# Side-chain swaps in a minibinder against a Knr4/Smi1-like protein

Carboxylates are costly to pull out of water, while nonpolar side chains favor burial. This site, on a Knr4/Smi1-like domain-containing protein from Bacteroidales, mixed the two, so a binder had to cover hydrophobic groups while accommodating the aspartates and glutamates beside them.

Target sequence: MELEFNNKSESITAKDIADVERKNKFIFPQEIKSFLLANNGGQPNKTIYTQNSQDYVVDFFLPIKSTEFEDLTYSATITDLSDIIPNTVIPFAIDPFGNYFVFDKAEGKIYFLEMEEVALSLLASDFESFISSLKKE

The starting minibinder, 85 residues long: MSELEIALEMLRIAFEEFLEEIRRAAEEGKRPSVHRIIRELFDIFLDLVEGMDDESRERLREEFKRLARALLEAGRREAEEEEEQ

The two are predicted to dock like this:
Amino acid sequence: MELEFNNKSESITAKDIADVERKNKFIFPQEIKSFLLANNGGQPNKTIYTQNSQDYVVDFFLPIKSTEFEDLTYSATITDLSDIIPNTVIPFAIDPFGNYFVFDKAEGKIYFLEMEEVALSLLASDFESFISSLKKE
Amino acid sequence: MSELEIALEMLRIAFEEFLEEIRRAAEEGKRPSVHRIIRELFDIFLDLVEGMDDESRERLREEFKRLARALLEAGRREAEEEEEQ
């Protein structure tokens, strides 16, 4: 079953992605670019990532741009977190409790960023592995 | 009241104020910024757990999670009602 979304934002182009990359000085992994072109943010129908008997809940994937969810865009979120989190990671989704899913700029590994202690936990080797492991609650 | 019970009540009071903010935004025809509101509740939670032992922090964290989910559900409900209008 493929990932489906509620509350997707408007369709975007490769230029929209490039604008975010330029503004925030990073490059998306190609698989994330492809994902964004097909699904500009939203709430997934598969929300649970399980590792070592621990469940992580994905609530909302960040849109590249959004008239409805302006405070949840990549640029808005990066700006909000710039003084708090390592500059080596980029947030791409949120959980229901104020924490983030992030990828590292260097290798595209996927981490959970817990905001109480600002601690990273490795979840997956890449975005595709992370997405393919999501399951329904 | 214990320190934990006071903190739980303070978190719940903040939740009620944020819930009303969501409702008021919807009444004005605006989409509430629920995730930003949850981050504000999280900041309150962080203030409340400072200096507490591990068991108290865990109990307050569990209450925060329940309240955050309730705020998300409230935001979803208000959005659905606007679409039906």
């Amino acid at each position: 079953m493929e990932l489906e979304f509620n509350n997707k934002s408007e369709s975007i182009t490769a230029k929209d992605i490039a604008d975010v990359e330029r503004k925030n000085k990073f490059i998306f992994p190609q698989e994330i670019k492809s994902f964004l072109l097909a699904n500009n943010g939203g709430q997934p129908n598969k929300t649970i990532y399980t590792q070592n008997s621990q469940d992580y809940v994905v609530d909302f994937f960040l849109p590249i741009k959004s008239t409805e969810f302006e405070d949840l865009t990549y640029s808005a979120t990066i700006t909000d977190l710039s003084d708090i989190i390592p500059n080596t990671v980029i947030p791409f989704a949120i959980d229901p409790f104020g924490n983030y899913f992030v990828f590292d700029k260097a290798e595209g590994k996927i981490y959970f960023l817990e905001m109480e202690e600002v601690a990273l936990s490795l979840l997956a080797s890449d975005f595709e592995s992370f997405i393919s492991s999501l399951k329904k609650e | 009241m214990s320190e934990l019970e006071i903190a739980l009540e303070m978190l719940r009071i903040a939740f009620e104020e944020f819930l009303e903010e969501i409702r008021r935004a919807a009444e004005e025809g605006k989409r509430p910024s629920v995730h930003r509101i949850i981050r504000e509740l999280f900041d309150i939670f962080l203030d409340l757990v400072e200096g507490m032992d591990d068991e108290s922090r865990e109990r307050l964290r569990e209450e925060f999670k329940r309240l955050a989910r309730a705020l998300l559900e409230a935001g979803r409900r208000e959005a659905e009602e606007e679409e039906e209008q």

Every structure and outcome here came from prediction, and no binding was measured.

In the starting model, the binder's second helix placed His35 against target Asp59, Phe60, Leu72 and Ile94, and Phe42 against target Met115 and Glu116. Its third helix covered target Pro96 and Phe97, while a loop reached target Glu68 and Asp71. Each round applied several swaps to the best design so far, called the parent.

## Round 1: S33N/F42K/F64I

With S33N/F42K/F64I, the complex was predicted to be far less stable. In the parent, Ser33 hydrogen-bonded to target Asp71, Phe42 lay against target Met115 and Glu116, and Phe64 met target Phe97. The variant could not be placed reliably. Losing both aromatic rings may have cost more than a lysine near an acid could repay.

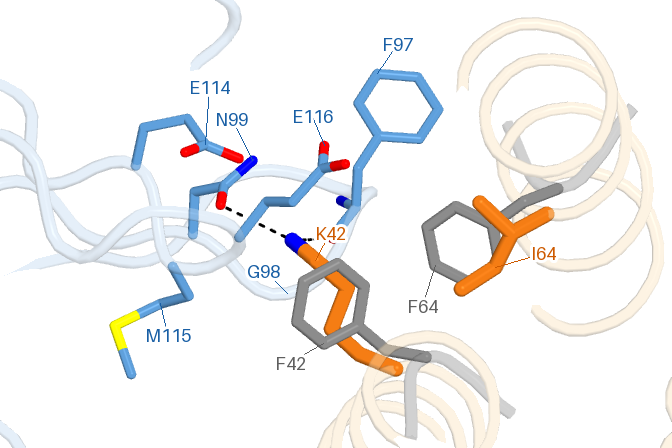
F42K and F64I near target Phe97, Met115 and Glu116, with old side chains in gray, new ones in orange and target residues in blue. Dashes in these pictures mark polar contacts in a single prediction; some don't hold up in repeat predictions, and the text doesn't count them.

## Round 2: L46F/F64Y

According to the model, L46F/F64Y likely diminished binding. The binder's Leu46 had rested on target Glu116, and its Phe64 on target Phe97. Both replacements were larger, and tyrosine added a hydroxyl that would need a partner if buried. Crowding was plausible, but the variant's position was too uncertain to confirm it.

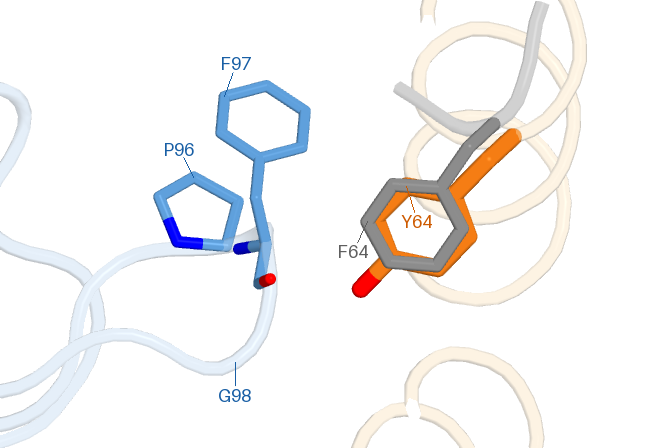
F64Y beside target Pro96, Phe97 and Gly98.

## Round 3: H35M/I38Y/F42I

When H35M/I38Y/F42I was made, predicted binding went down. Along the second helix, His35 had hydrogen-bonded to target Asp59, Ile38 had grazed target Pro96, Phe97 and Gly98, and Phe42 had covered target Met115. No dependable arrangement emerged. Methionine could not replace histidine as a hydrogen-bond donor, though either other swap might also have hurt.

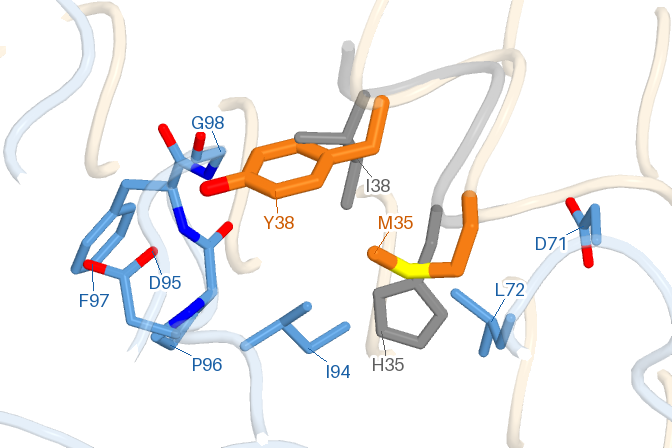
H35M and I38Y, overlaid on the parent's pose, near target Leu72, Ile94 and Phe97.

## Round 4: R31S/H35S

A binder carrying R31S/H35S was expected to form a much less stable complex. The loop residue Arg31 had made a salt bridge with target Glu68, while His35 had nestled among target Asp59, Phe60, Leu72 and Ile94. Serine was probably too short for either job, although the new contacts could not be established.

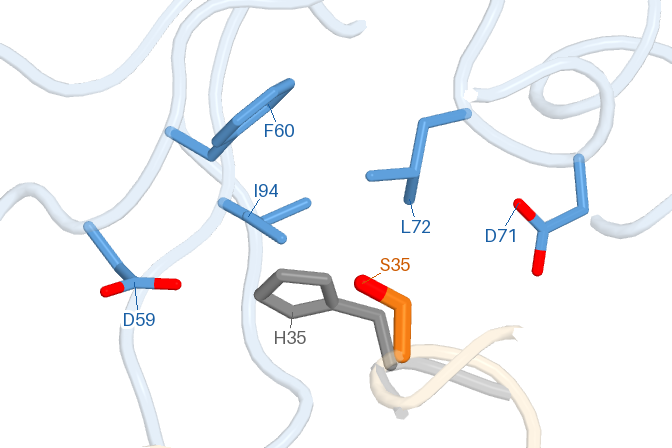
H35S, superimposed on the parent's pose, with target Asp59, Phe60, Leu72 and Ile94.

## Round 5: F42I/F45H

The model indicated that F42I/F45H likely weakened binding sharply. Both phenylalanines, a helical turn apart, had leaned on target Glu116, whose methylene groups offered packing surface despite its charged tip. The variant found no convincing fit, perhaps because a branched isoleucine and a polar histidine covered this loop less well.

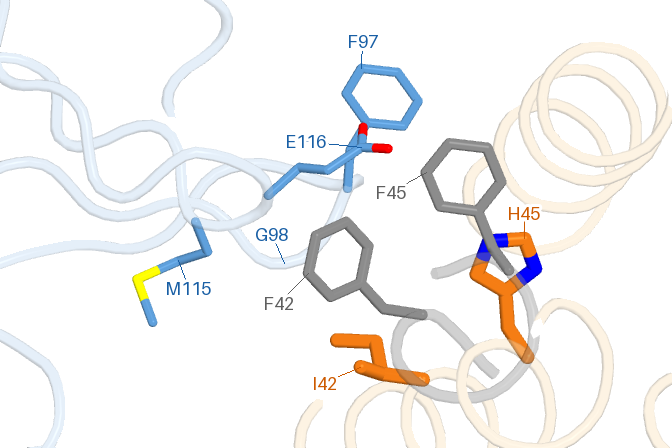
F42I and F45H near target Phe97, Met115 and Glu116.

## Round 6: F42W/R61W

Making F42W/R61W sent computed binding steeply down. Arg61, on the third helix, had formed a salt bridge with target Glu116, which Phe42 also touched. The swaps removed that positive charge and introduced bulky indoles. Either could have disrupted the fit, and the docking was too doubtful to distinguish them.

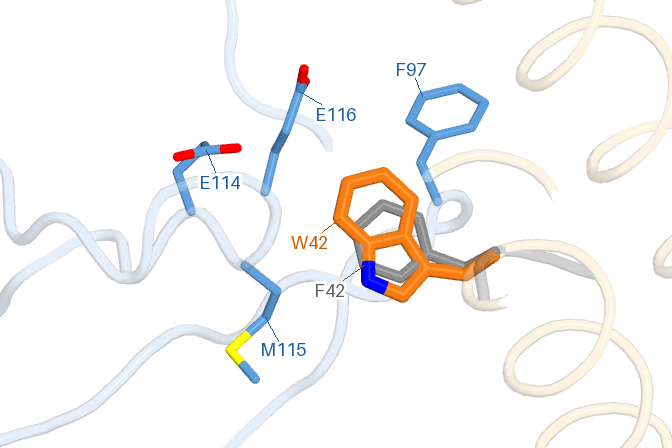
F42W, laid onto the parent's pose, beside target Phe97, Met115 and Glu116.

## Round 7: I6E/F42V/K65N

Once the binder acquired I6E/F42V/K65N, the modelled complex was far less stable, with no trustworthy geometry. Valine shrank the side chain that had covered target Met115, and asparagine shortened the one lying on target Phe97. Ile6, in the binder's first helix, had made no lasting target contact, so any effect there was probably indirect.

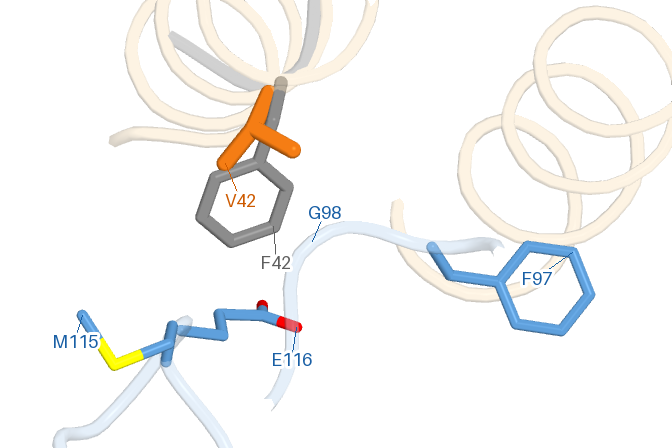
F42V, overlaid on the parent's pose, near target Phe97, Met115 and Glu116.

## Round 8: K65N/A79I

By the model's account, K65N/A79I likely reduced binding. Both swaps sat on the third helix, but only Lys65 had steadily touched the target, at Phe97. Lysine's long hydrocarbon stem could lie along a ring in a way that asparagine could hardly match. That made K65N the likelier cause, though the variant's placement stayed unresolved.

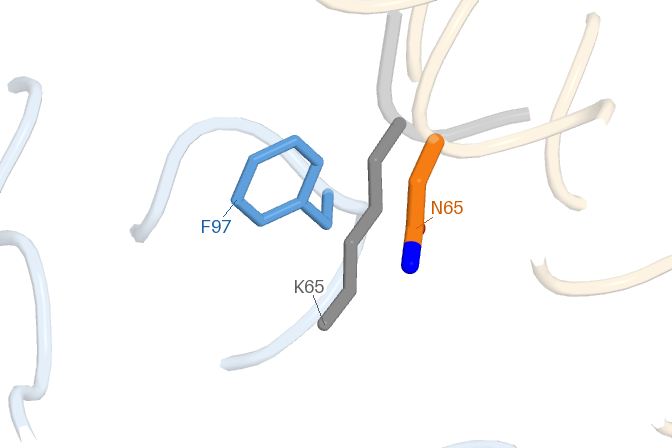
K65N next to target Phe97.

## Round 9: R39K/R76Q

With R39K/R76Q in place, predicted binding went up. Arg39, on the second helix, had paired with target Asp80 and hydrogen-bonded to target Tyr100, and lysine kept only the salt bridge. Gln76 brushed target Gln43, whereas Arg76 had lacked a steady partner. These contacts did not readily explain the gain. The variant became the parent.

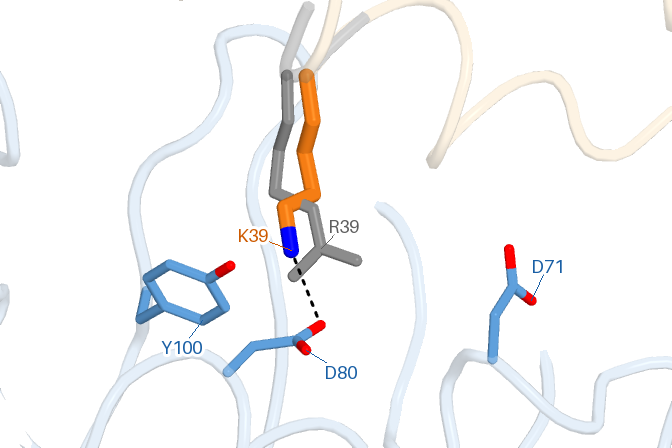
R39K with target Asp71, Asp80 and Tyr100.

## Round 10: F42V/F64L

Adding F42V/F64L was predicted to destabilize the complex greatly. The rings had covered target Met115, Glu116 and Phe97, and the variant had no well-defined binding position. Both replacements were still hydrophobic, which suggested that size or flat aromatic shape mattered at one or both positions.

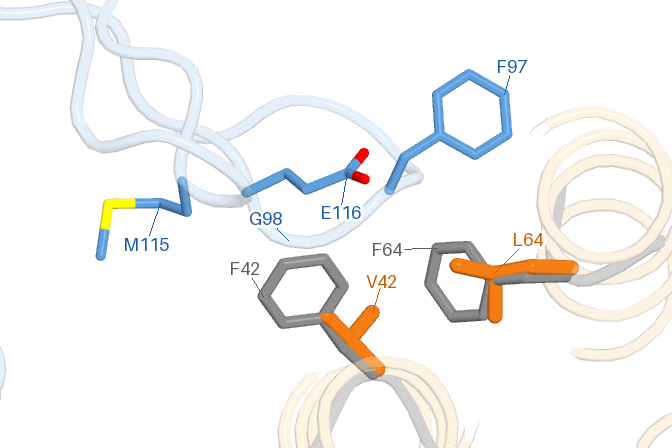
F42V and F64L, superimposed on the parent's pose, near target Phe97, Met115 and Glu116.

## Round 11: H35N/L72Q

The calculation suggested that H35N/L72Q greatly diminished binding. His35 had hydrogen-bonded to target Asp59 and touched target Leu72 and Ile94, while the binder's own Leu72 had rested on target Asp59 and Pro96. The amides could still form hydrogen bonds but probably supplied too little nonpolar surface. Their contacts could not be assigned.

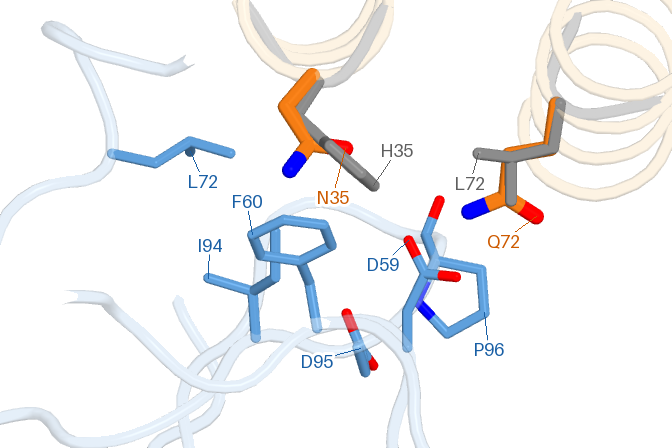
H35N and L72Q, laid onto the parent's pose, near target Asp59, Ile94 and Pro96.

## Round 12: S33Y/R61K

After S33Y/R61K, modelled binding fell a long way. Tyrosine may have been too large for the loop position where Ser33 had hydrogen-bonded to target Asp71. Lysine kept Arg61's charge but offered less reach toward target Glu116. Without a reliable complex, neither explanation could be checked.

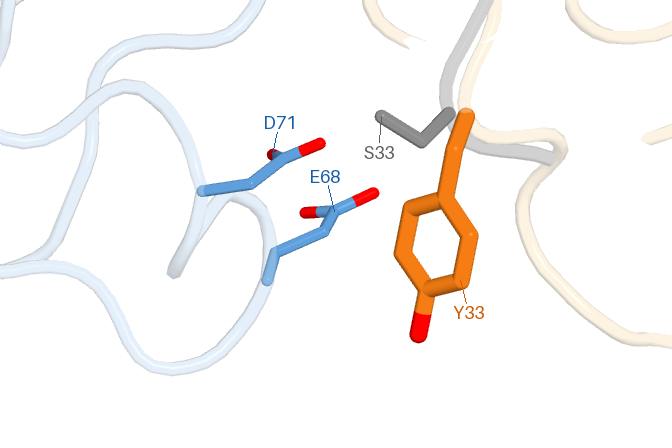
S33Y, overlaid on the parent's pose, beside target Glu68 and Asp71.

## Round 13: H35Y/K65N

With H35Y/K65N, the complex was expected to be much less stable. His35 had engaged target Asp59, Leu72 and Ile94, and Lys65 had lain on target Phe97. The new arrangement was uncertain. Because K65N had already appeared in losing variants, this round said little about tyrosine itself.

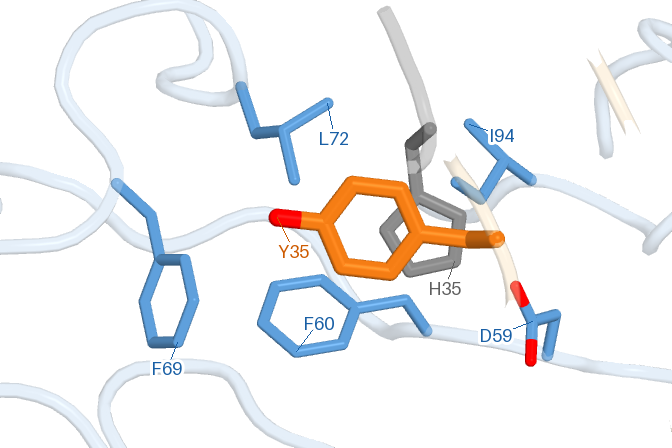
H35Y among target Asp59, Phe60, Leu72 and Ile94.

## Round 14: L46R/V49K

According to the model, L46R/V49K likely enhanced binding. Leu46 had simply rested against target Glu116, whereas Arg46 hydrogen-bonded to the backbone of target Met115 and Glu116. A turn further along the second helix, Val49 had lacked a steady contact, but Lys49 lay against target Glu116 and formed salt bridges with it and target Glu117. Long, positive side chains seemed to suit this acidic loop, and both swaps were carried forward.

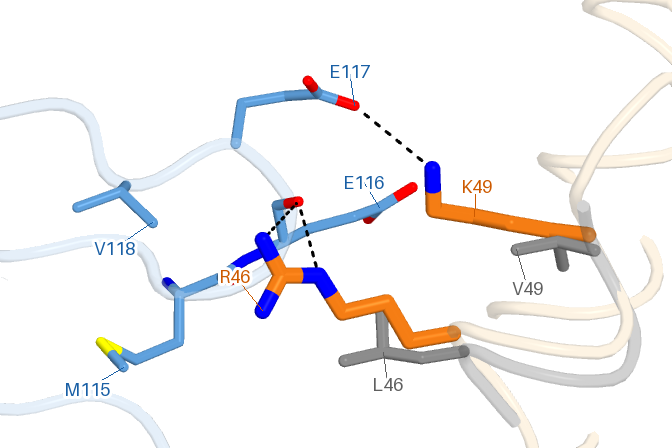
L46R and V49K beside target Met115, Glu116 and Glu117.

## Round 15: F64R/K65N/L72Y

Introducing F64R/K65N/L72Y drove predicted binding far down. On the third helix, Phe64 and Lys65 had covered target Phe97, and Leu72 had covered target Pro96. The variant could not be docked with confidence, plausibly because its altered face matched this nonpolar patch poorly in shape and polarity.

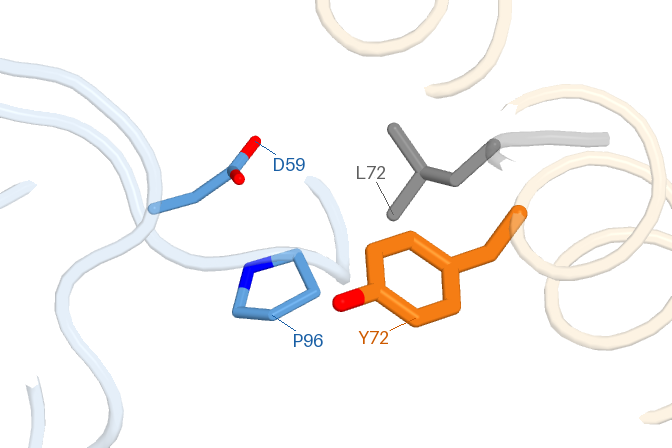
The binder's L72Y swap near target Asp59 and Pro96.

## Round 16: K39R/R46L/K65H

On acquiring K39R/R46L/K65H, the binder was predicted to form a less stable complex. Arg39 regained the hydrogen bond to target Tyr100 but lacked lysine's salt bridge with target Asp80. Leu46 touched target Glu116 without arginine's backbone hydrogen bonds, and His65 still met target Phe97. The lost polar contacts offered a reasonable explanation, though no swap was isolated.

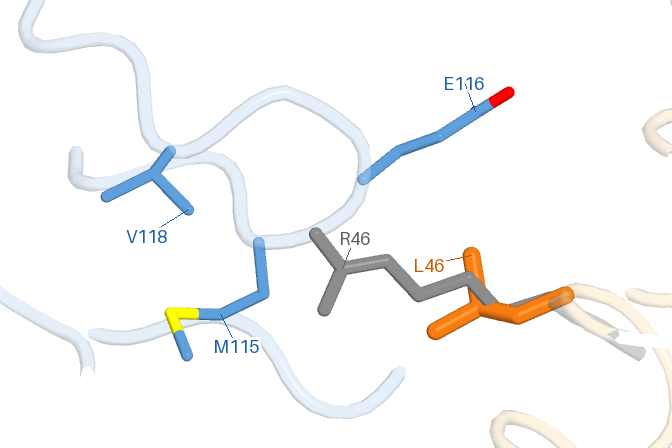
R46L with target Met115, Glu116 and Val118.

## Round 17: H35Y/D43K/K49R

The model indicated that H35Y/D43K/K49R likely strengthened binding. Tyr35 kept histidine's hydrogen bond to target Asp59 and its contacts with target Phe60, Leu72 and Ile94, and now also pressed against that aspartate. Arg49 retained the salt bridges with target Glu116 and Glu117 and added a hydrogen bond to the former's backbone, while Arg46 lost its bond to the backbone of target Met115.

Neither Asp43 nor Lys43 touched the target steadily, though the charge reversal may have suited its acidic surface. All three swaps entered the parent. Tyrosine's acceptance here pointed toward K65N as the problem in round 13, although the parents differed.

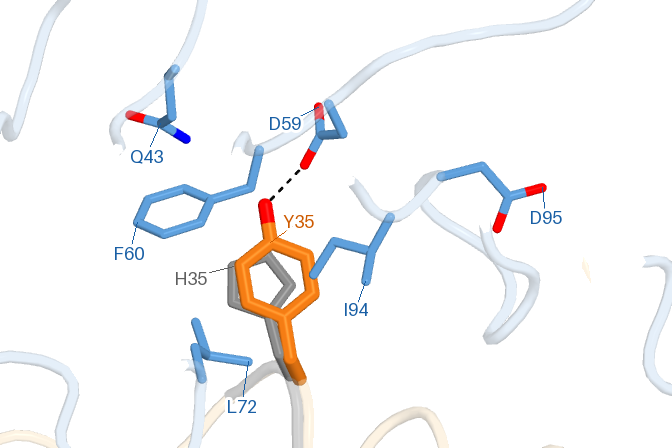
H35Y surrounded by target Asp59, Phe60, Leu72 and Ile94.

## Round 18: Y35L/R69D

When Y35L/R69D was made, computed binding dropped sharply. Leu35 still touched target Phe60 and Leu72 but lost target Asp59 and Ile94, and the binder's Arg31 lost contact with target Phe69. On the third helix, Asp69 met target Phe97 as Arg69 had. The missing hydrogen bond, reduced packing and added negative charge could all have contributed, and the parent was retained.

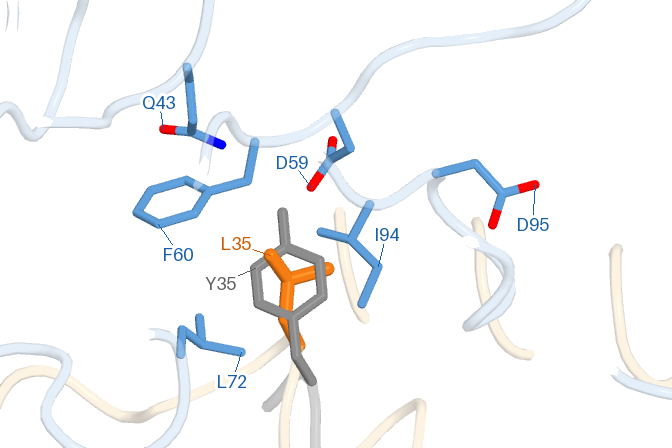
Y35L near target Asp59, Phe60, Leu72 and Ile94.

## The resulting design: H35Y/R39K/D43K/L46R/V49R/R76Q

The best design came from round 17. It was predicted to bind far better than the start, with moderate confidence in its interface.

Final sequence: MSELEIALEMLRIAFEEFLEEIRRAAEEGKRPSVYRIIKELFKIFRDLREGMDDESRERLREEFKRLARALLEAGQREAEEEEEQ

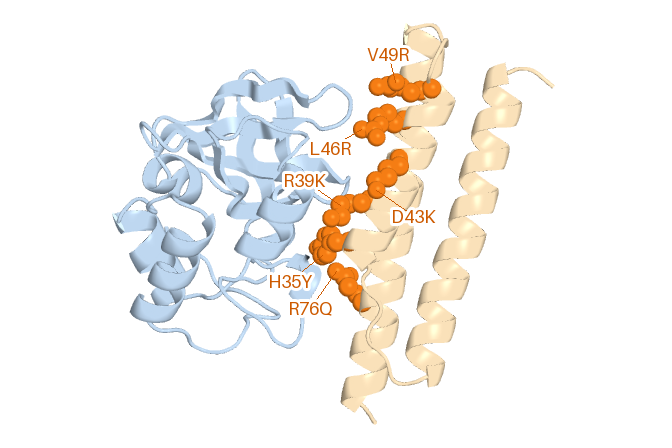
The whole final complex, with the target in pale blue, the binder in pale orange and side chains that differ from the start as orange spheres.

## What this target wanted from a binder

The predictions favored a hydrophobic center bordered by long, positive side chains. Since swaps always came in groups, each positional preference remained an inference.

At the center, the favored binder kept Phe42 and Phe45 against the target's Met115–Glu116 loop, Phe64 and Lys65 on target Phe97, and Leu72 on target Pro96. Binder position 35 did best with a ring that could also hydrogen-bond to target Asp59, either histidine or tyrosine.

Around that center, the predictions favored lysine or arginine at binder position 49 for target Glu116 and Glu117, with Arg46 nearby, and Lys39 for target Asp80. They also favored keeping Arg61 for target Glu116, Arg31 for target Glu68 and the small Ser33 for target Asp71.

The changes to avoid were those recurring in variants with weaker predicted binding: replacing the binder's Phe42 or Phe64, even with other hydrophobic or aromatic residues, shortening Lys65 to asparagine, and removing the ring at position 35. Added positive charge fared well along the second helix at positions 43, 46 and 49, but poorly in variants where it displaced a central phenylalanine.